The target is protein TonB from Pseudomonadota.

Target sequence: MRLSKISVFFIMGVMTGCASVPLNVYYDHEVTAPATPFNRVKPDYPPSAARNNISGFIVADLVIAENGTVEAINIIESVPSGVFDKNGENAIKKWQYKPARLNGEPVKQYTKVRLDWNI

Starting nanobody, numbered sequentially along its chain: ELQLVESGGGLVQAGGSLTVSCAASGFISSTYAFGWSRQAPGKERELVAMISSGGYIEYADTVEGRFTISRDNAKNTLYLQMNSLKPEDTAMYYCVAIDPSGTVNVNEPDDYWGQGTQVTVSG

Predicted complex (target, then binder):
């Protein structure tokens, strides 16, 4: 605990002098080639929603990793609430992208997606 | 409705070259990316080359330096020139059109596939 406090203070001082630590996730307008999907597995329709003729959607922010896999999923909108979320996440985590590139180097990218279930 | 028809597959010896073609017809959105995906028996599909609507070209690491994707917009034809072929390049090769849209209708496809053309590399 004492060493971690000293390390945190020393790191904080070094981090001040090393404020150039790069942000490792980019927006599409910050890259030279944006991440492009090439395999988007479709989610299932939830059985109860299908039986009750419920349509809806989710909106999610994603992080696409340097290897083109989906590294993070953050659902920011869900209509109806909680109905499509799990089926959407189960599909999105299997999606594949050609990664974003910044000057030829693969980088992580934020992207936004909307999934619509219509009946 | 977009239709994709591949041709040019066949048997080739290791170290040889082959070009496969894909003729696109029907509705072609200006936003589509086009590419080549392959599947060997017992393997998962692999996207080997893609060209975006903006002209960005990507290759799988397994084929980079050996394969070249190109497009003739006047003929609506996509090409894959395959050089220095290896036995592990043996697969069914599919032409793929991909809708990169951030909106996915889960009841509709967001990719379109041809029937495939077989490439077999002996040796």
């Amino acid at each position: 605990m004492r060493l971690s406090k000293i390390s945190v203070f020393f790191i904080m001082g070094v981090m001040t002098g090393c404020a150039s630590v790069p942000l490792n996730v980019y927006y599409d307008h910050e890259v030279t080639a944006p991440a492009t999907p090439f395999n988007r597995v479709k989610p299932d329709y939830p059985p109860s929603a299908a039986r009750n003729n419920i349509s809806g959607f989710i909106v999610a922010d994603l992080v696409i990793a340097e290897n083109g896999t989906v590294e993070a999923i953050n659902i920011i909108e869900s209509v109806p609430s909680g109905v499509f979320d799990k089926n959407g996440e189960n599909a999105i985590k299997k999606w594949q992208y050609k990664p974003a590139r910044l000057n030829g180097e693969p980088v992580k990218q934020y992207t936004k997606v909307r999934l619509d279930w219509n009946i | 409705e977009l239709q994709l028809v591949e041709s040019g597959g066949g048997l080739v010896q290791a170290g040889g070259s082959l070009t496969v073609s894909c003729a696109a017809s029907g509705f072609i959105s200006s936003t589509y990316a086009f590419g080549w995906s392959r599947q060997a028996p017992g393997k998962e599909r692999e996207l080997v080359a893609m060209i975006s609507s903006g002209g960005y070209i990507e290759y799988a690491d397994t084929v980079e330096g050996r394969f070249t994707i190109s497009r003739d917009n006047a003929k609506n034809t996509l090409y894959l020139q395959m050089n220095s072929l290896k036995p592990e390049d043996t697969a069914m090769y599919y032409c793929v059109a991909i809708d990169p849209s951030g909106t996915v209708n889960v009841n509709e496809p967001d990719d379109y596939w041809g029937q495939g053309t077989q490439v077999t590399v002996s040796g």

All structures and binding effects here are computed predictions, with no experimental measurements behind them.

What happens when the starting design, the first template, takes G102V and N107F in CDR3?

Prediction: The pair is expected to hurt badly. In the template, G102 makes a backbone-to-backbone hydrogen bond with target R114, and N107 bonds to the backbone of target N118. The variant has no reliable modelled pose. Added bulk may disrupt this pairing, but either substitution could be responsible.

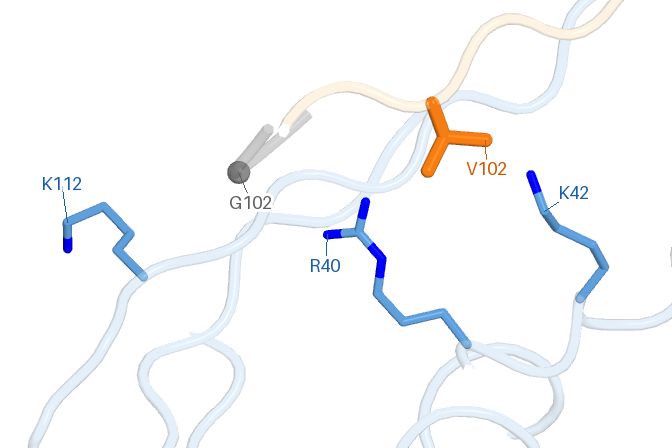
G102V laid onto the template's pose near target R40, K42 and K112, with the old side chain gray, the new one orange and target residues blue. Each close-up shows one of several predicted models, with close polar atoms joined by dashes; the discussion ignores those that don't recur across predictions.

How does A33F in CDR1 fare alongside S101K in CDR3?

Prediction: Together they are expected to hurt greatly. Binder F33 rests against target T36, which alanine only grazed, and binder K101 keeps the backbone hydrogen bond to target R40. Elsewhere, I98 replaces P100 against target P37, and D110 stops packing against target R40. These modest shifts do not clearly explain so large a loss.

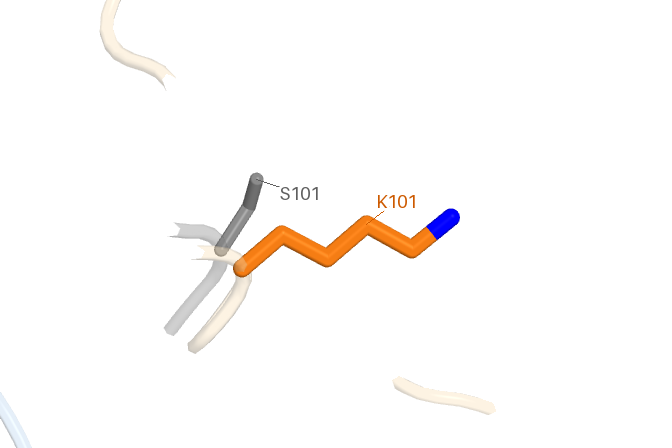
S101K, with no target residue near enough to draw.

What does E108G in CDR3 do on its own?

Prediction: This substitution is expected to hurt severely. Binder E108 hydrogen-bonds to target K42 through its backbone, which glycine also has, yet the variant cannot be placed with confidence. Glycine may loosen the loop, or the negative charge may matter beside the lysine.

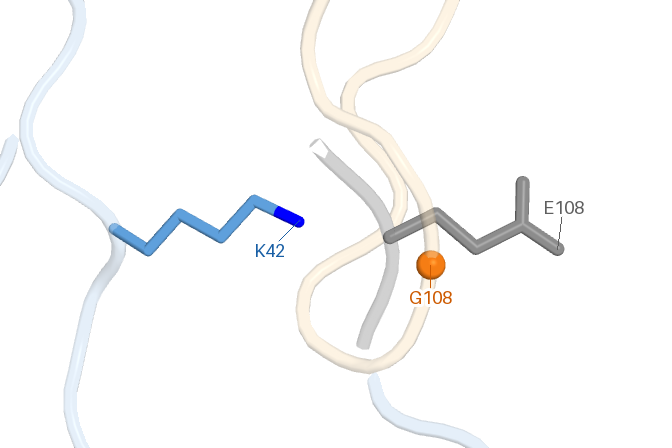
E108G beside target K42.

What follows from combining Y56E and E58S in CDR2?

Prediction: Expect the combination to hurt badly. The template sets Y56 against target A33 and forms a salt bridge from E58 to target R101. With both the ring and that acid replaced, no dependable pose emerges, and the two effects cannot be separated.

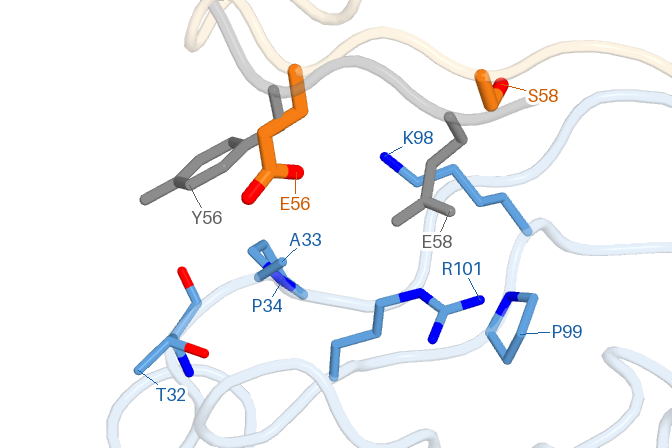
Y56E and E58S among target T32, A33, P34, K98, P99 and R101.

How does Y56L alone compare with the template?

Prediction: Leucine is expected to hurt greatly. It is hydrophobic, but substituting it for the tyrosine that lies against target A33 leaves no trustworthy pose. This suggests that the site depends on tyrosine's flat ring, its hydroxyl, or both.

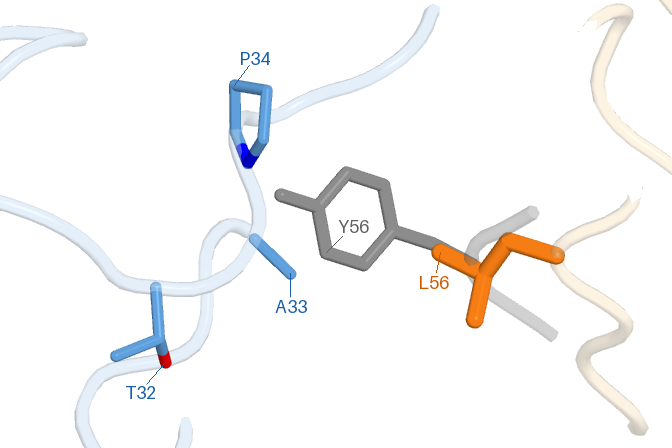
Y56L next to target T32, A33 and P34.

What is the effect of E58N alone?

Prediction: It is expected to make little difference, and the template stays. Binder N58 gives up the salt bridge to target R101 and lies against target K98. The bridge therefore seems dispensable in this setting, perhaps because the lysine contact compensates.

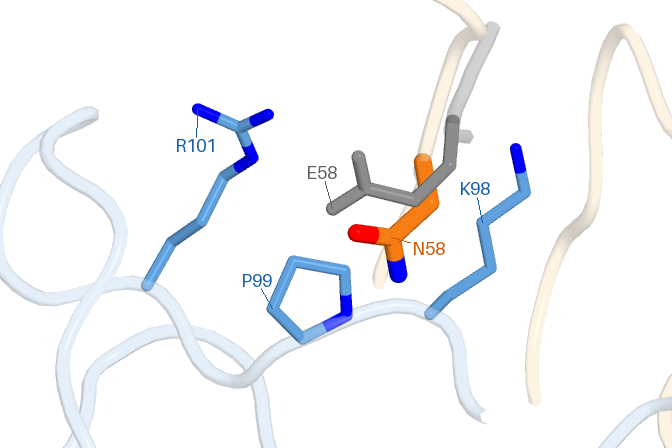
E58N with target K98, P99 and R101.

What if CDR3 takes D110Q?

Prediction: The change is expected to hurt. Binder D110 forms salt bridges with target R40 and K42, whereas neutral glutamine only brushes R40. Binder D111 gains a salt bridge and a hydrogen bond to R40, and I98 displaces P100 at target P37. The neighboring acid apparently makes up only part of the loss.

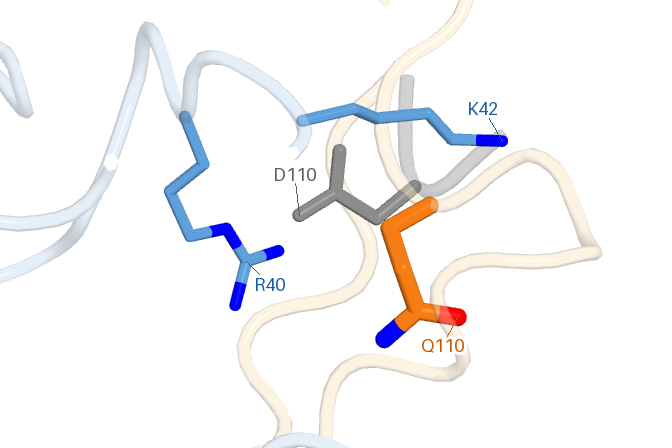
D110Q near target R40 and K42.

How do Y56F and D110E fare together?

Prediction: Although both are conservative, they are expected to hurt severely. The binder loses a hydroxyl from the ring on target A33 and lengthens the acid that bridged target R40 and K42. No reliable pose results. Precise geometry may matter at either site.

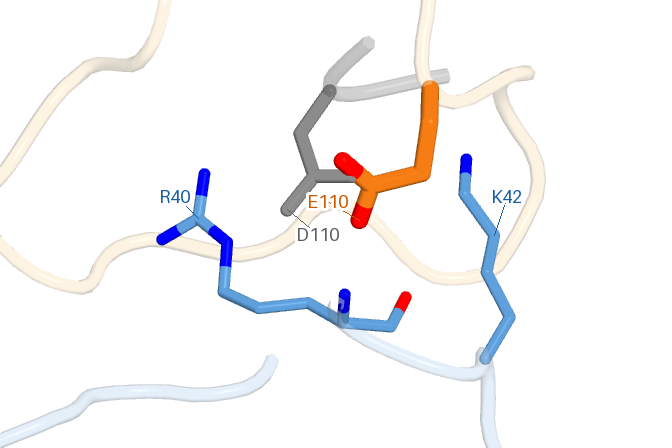
D110E beside target R40 and K42.

What comes of introducing two tryptophans, Y56W and V106W?

Prediction: This variant is expected to hurt binding considerably. W56 touches target A33 and R101. W106 keeps its backbone bond to target D116 and its contact with W117, but trades packing against target P43 and D116 for Y45 and a hydrogen bond to N118. Meanwhile, binder S101 and G102 lose their backbone bonds to the target, and D110 its packing against target R40. The bulk may push CDR3 out of position, though neither substitution is isolated.

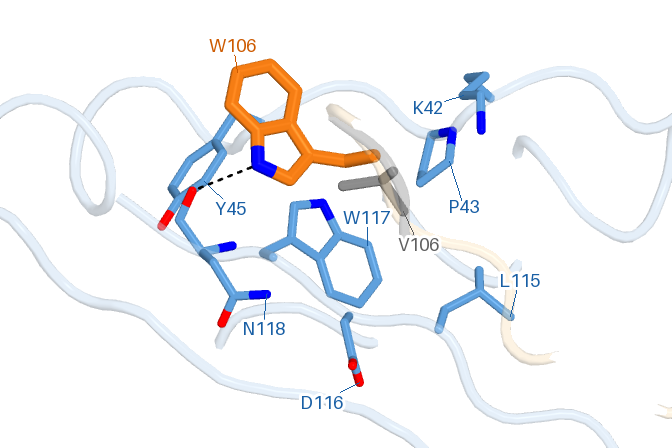
V106W among target K42, P43, Y45, L115, D116, W117 and N118.

What does I98F do in CDR3?

Prediction: Phenylalanine is expected to help, and this variant becomes the template. Old and new side chains both lie against target F38. With the partner unchanged, the likely gain is a better fit between two aromatic rings.

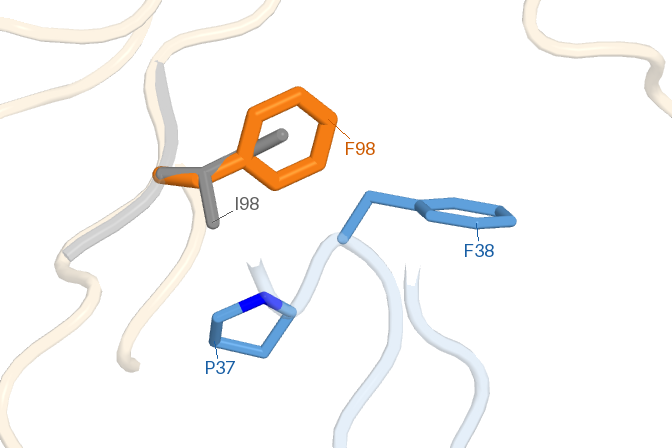
I98F with target P37 and F38.

How does this template respond to Y56I with P100Y?

Prediction: The two are expected to hurt badly. They replace the binder's contacts with target A33 and P37, and the variant has no convincing pose. The Y56L result makes the loss of Y56 a plausible cause, leaving the effect of P100Y unknown.

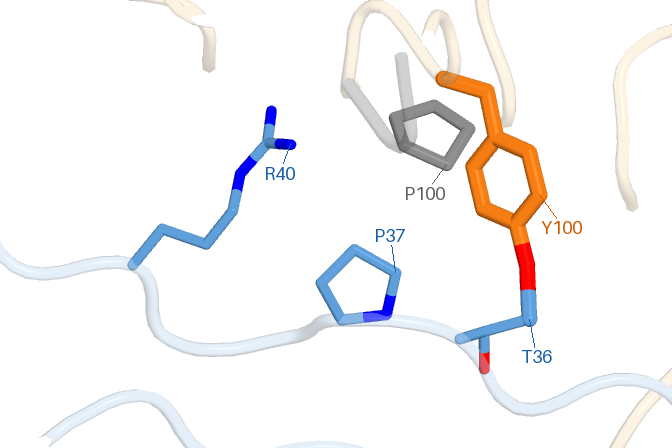
P100Y near target T36, P37 and R40.

What about E58D with P100V?

Prediction: This pairing is expected to help, and both substitutions enter the template. The shorter acid, D58, keeps the salt bridge to target R101 and adds one to target K98. V100 retains contact with target P37 and reaches T36. Binder M50 also meets target F38, while D110 loses its packing against target R40. Either substitution, or both, could supply the gain.

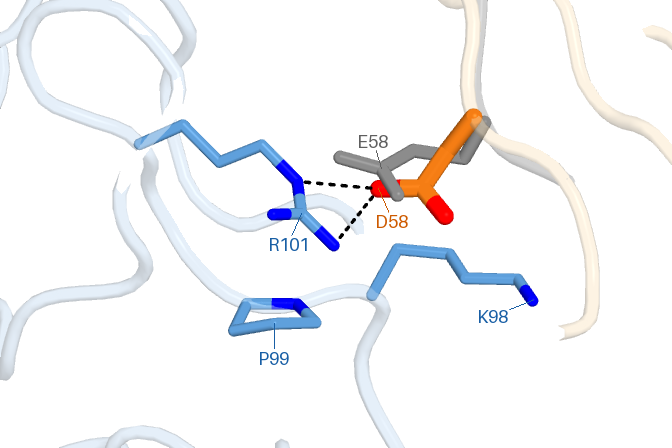
E58D beside target K98, P99 and R101.

What happens when E108K and D111R reverse two CDR3 charges?

Prediction: The reversals are expected to hurt. K108 keeps the backbone bond to target K42, and R111 gains packing and a hydrogen bond with target N39, so the contacts alone do not explain it. Added positive charge may be unfavorable near target R40 and K42.

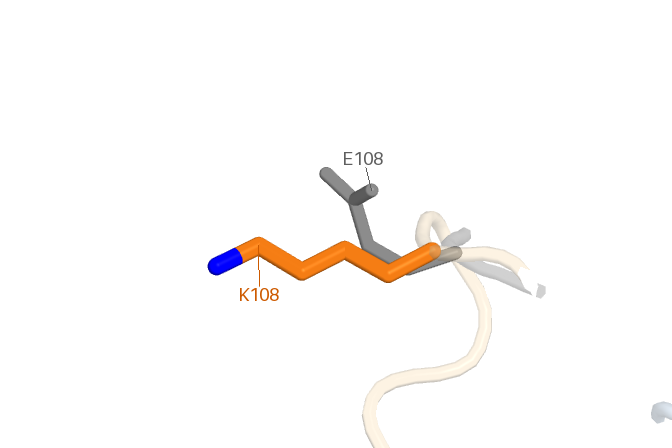
E108K, with no target residue within drawing range.

How does the combination of M50I and F98W fare?

Prediction: It is expected to help, so both are carried forward. W98 stays against target F38 and adds a hydrogen bond to its backbone, which a phenylalanine side chain cannot make. I50 keeps contact with target T36 but leaves F38. Binder Y59 gains a backbone bond to target K98, and V100 loses touch with target T36. Tryptophan's bond is a plausible contributor, but is not tested alone.

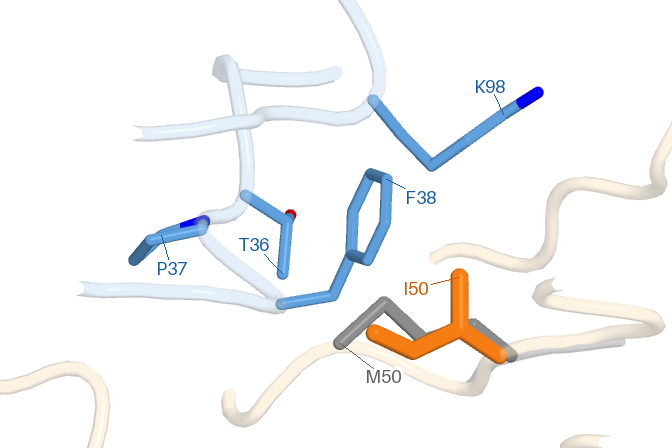
M50I among target T36, P37, F38 and K98.

What is the effect of D58T?

Prediction: Threonine is expected to hurt greatly. It still lies against target K98, but the salt bridge to target R101 disappears, as does the backbone bond from binder Y59 to K98. Since asparagine was tolerated in an earlier template, charge alone is an incomplete explanation. Threonine's branched shape or the changed surroundings may matter.

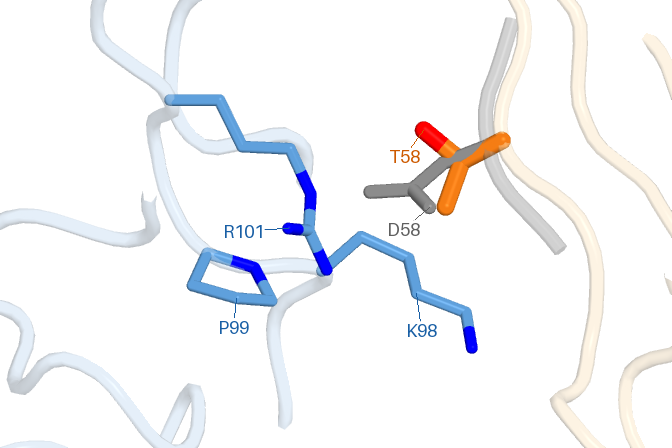
D58T with target K98, P99 and R101.

What does T103Q change in CDR3?

Prediction: Binding is expected to stay about the same, and the template keeps T103. Packing against target R114 gives way to a hydrogen bond with target D116, apparently an even trade.

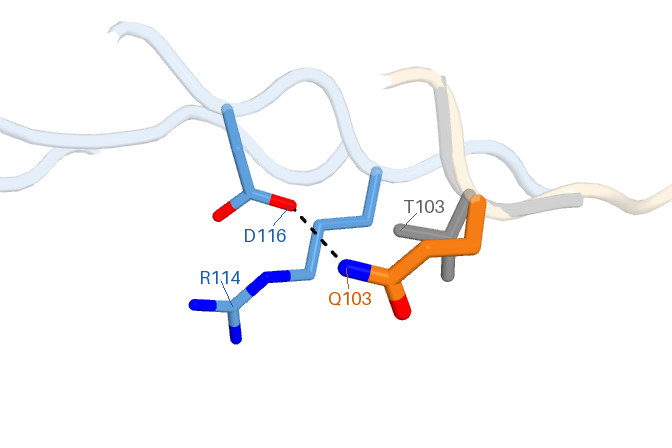
T103Q near target R114 and D116.

How do V104K and D110T compare with the template?

Prediction: They are expected to hurt severely. K104 keeps the backbone bonds to target R114 and D116 and still touches R40, but loses valine's packing against target K42 and L115. T110 contacts target R40 and bonds to its backbone, yet forms neither salt bridge. Binder N105 and E108 also lose their backbone bonds to K42. Adding a positive charge while removing a negative one probably suits this basic patch poorly, though the share of each is unknown.

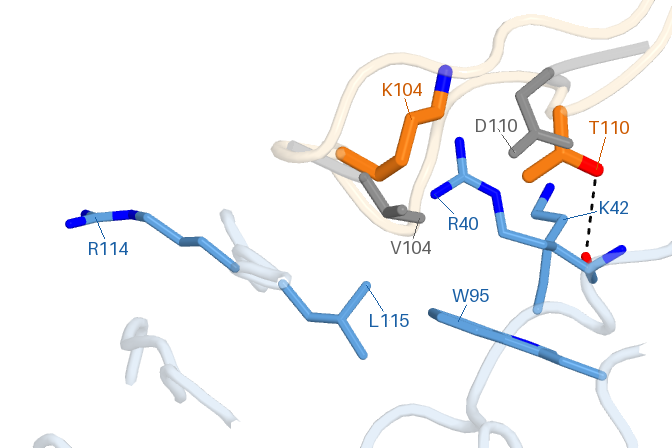
V104K and D110T among target R40, K42, W95, R114 and L115.

The best design overall carries M50I, E58D, I98W and P100V. It is predicted to bind far better than the starting nanobody, with a confidently modelled interface.

Final sequence: ELQLVESGGGLVQAGGSLTVSCAASGFISSTYAFGWSRQAPGKERELVAIISSGGYIDYADTVEGRFTISRDNAKNTLYLQMNSLKPEDTAMYYCVAWDVSGTVNVNEPDDYWGQGTQVTVSG

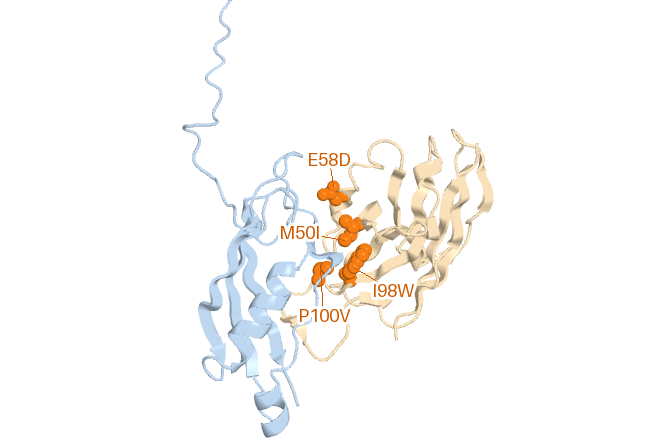
The whole final complex, with the target pale blue, the binder pale orange and side chains that differ from the start as orange spheres.

Against TonB, the predictions favor a CDR3 that pairs its backbone with the target strand at R114 and D116, through binder G102, V104 and V106. Compact hydrophobic side chains at 104 and 106 suit this arrangement, while 103 accepts threonine or glutamine. Nearby, target R40 and K42 favor an acidic binder surface, with aspartate at 110 and glutamate retained at 108.

Target F38 favors an aromatic residue at binder position 98, and the best modelled combination is tryptophan there with I50 and V100 against target T36 and P37. In CDR2, the predictions favor tyrosine at 56 against target T32 to P34, and aspartate at 58 beside target K98 and R101.

The clearest substitutions to avoid are Y56L, D58T, E108G and D110Q, each predicted to hurt alone. Paired variants also argue, less directly, against bulky residues along the strand-pairing segment and added positive charge in CDR3. Extra contacts do not by themselves improve predicted binding, especially when existing backbone hydrogen bonds are lost.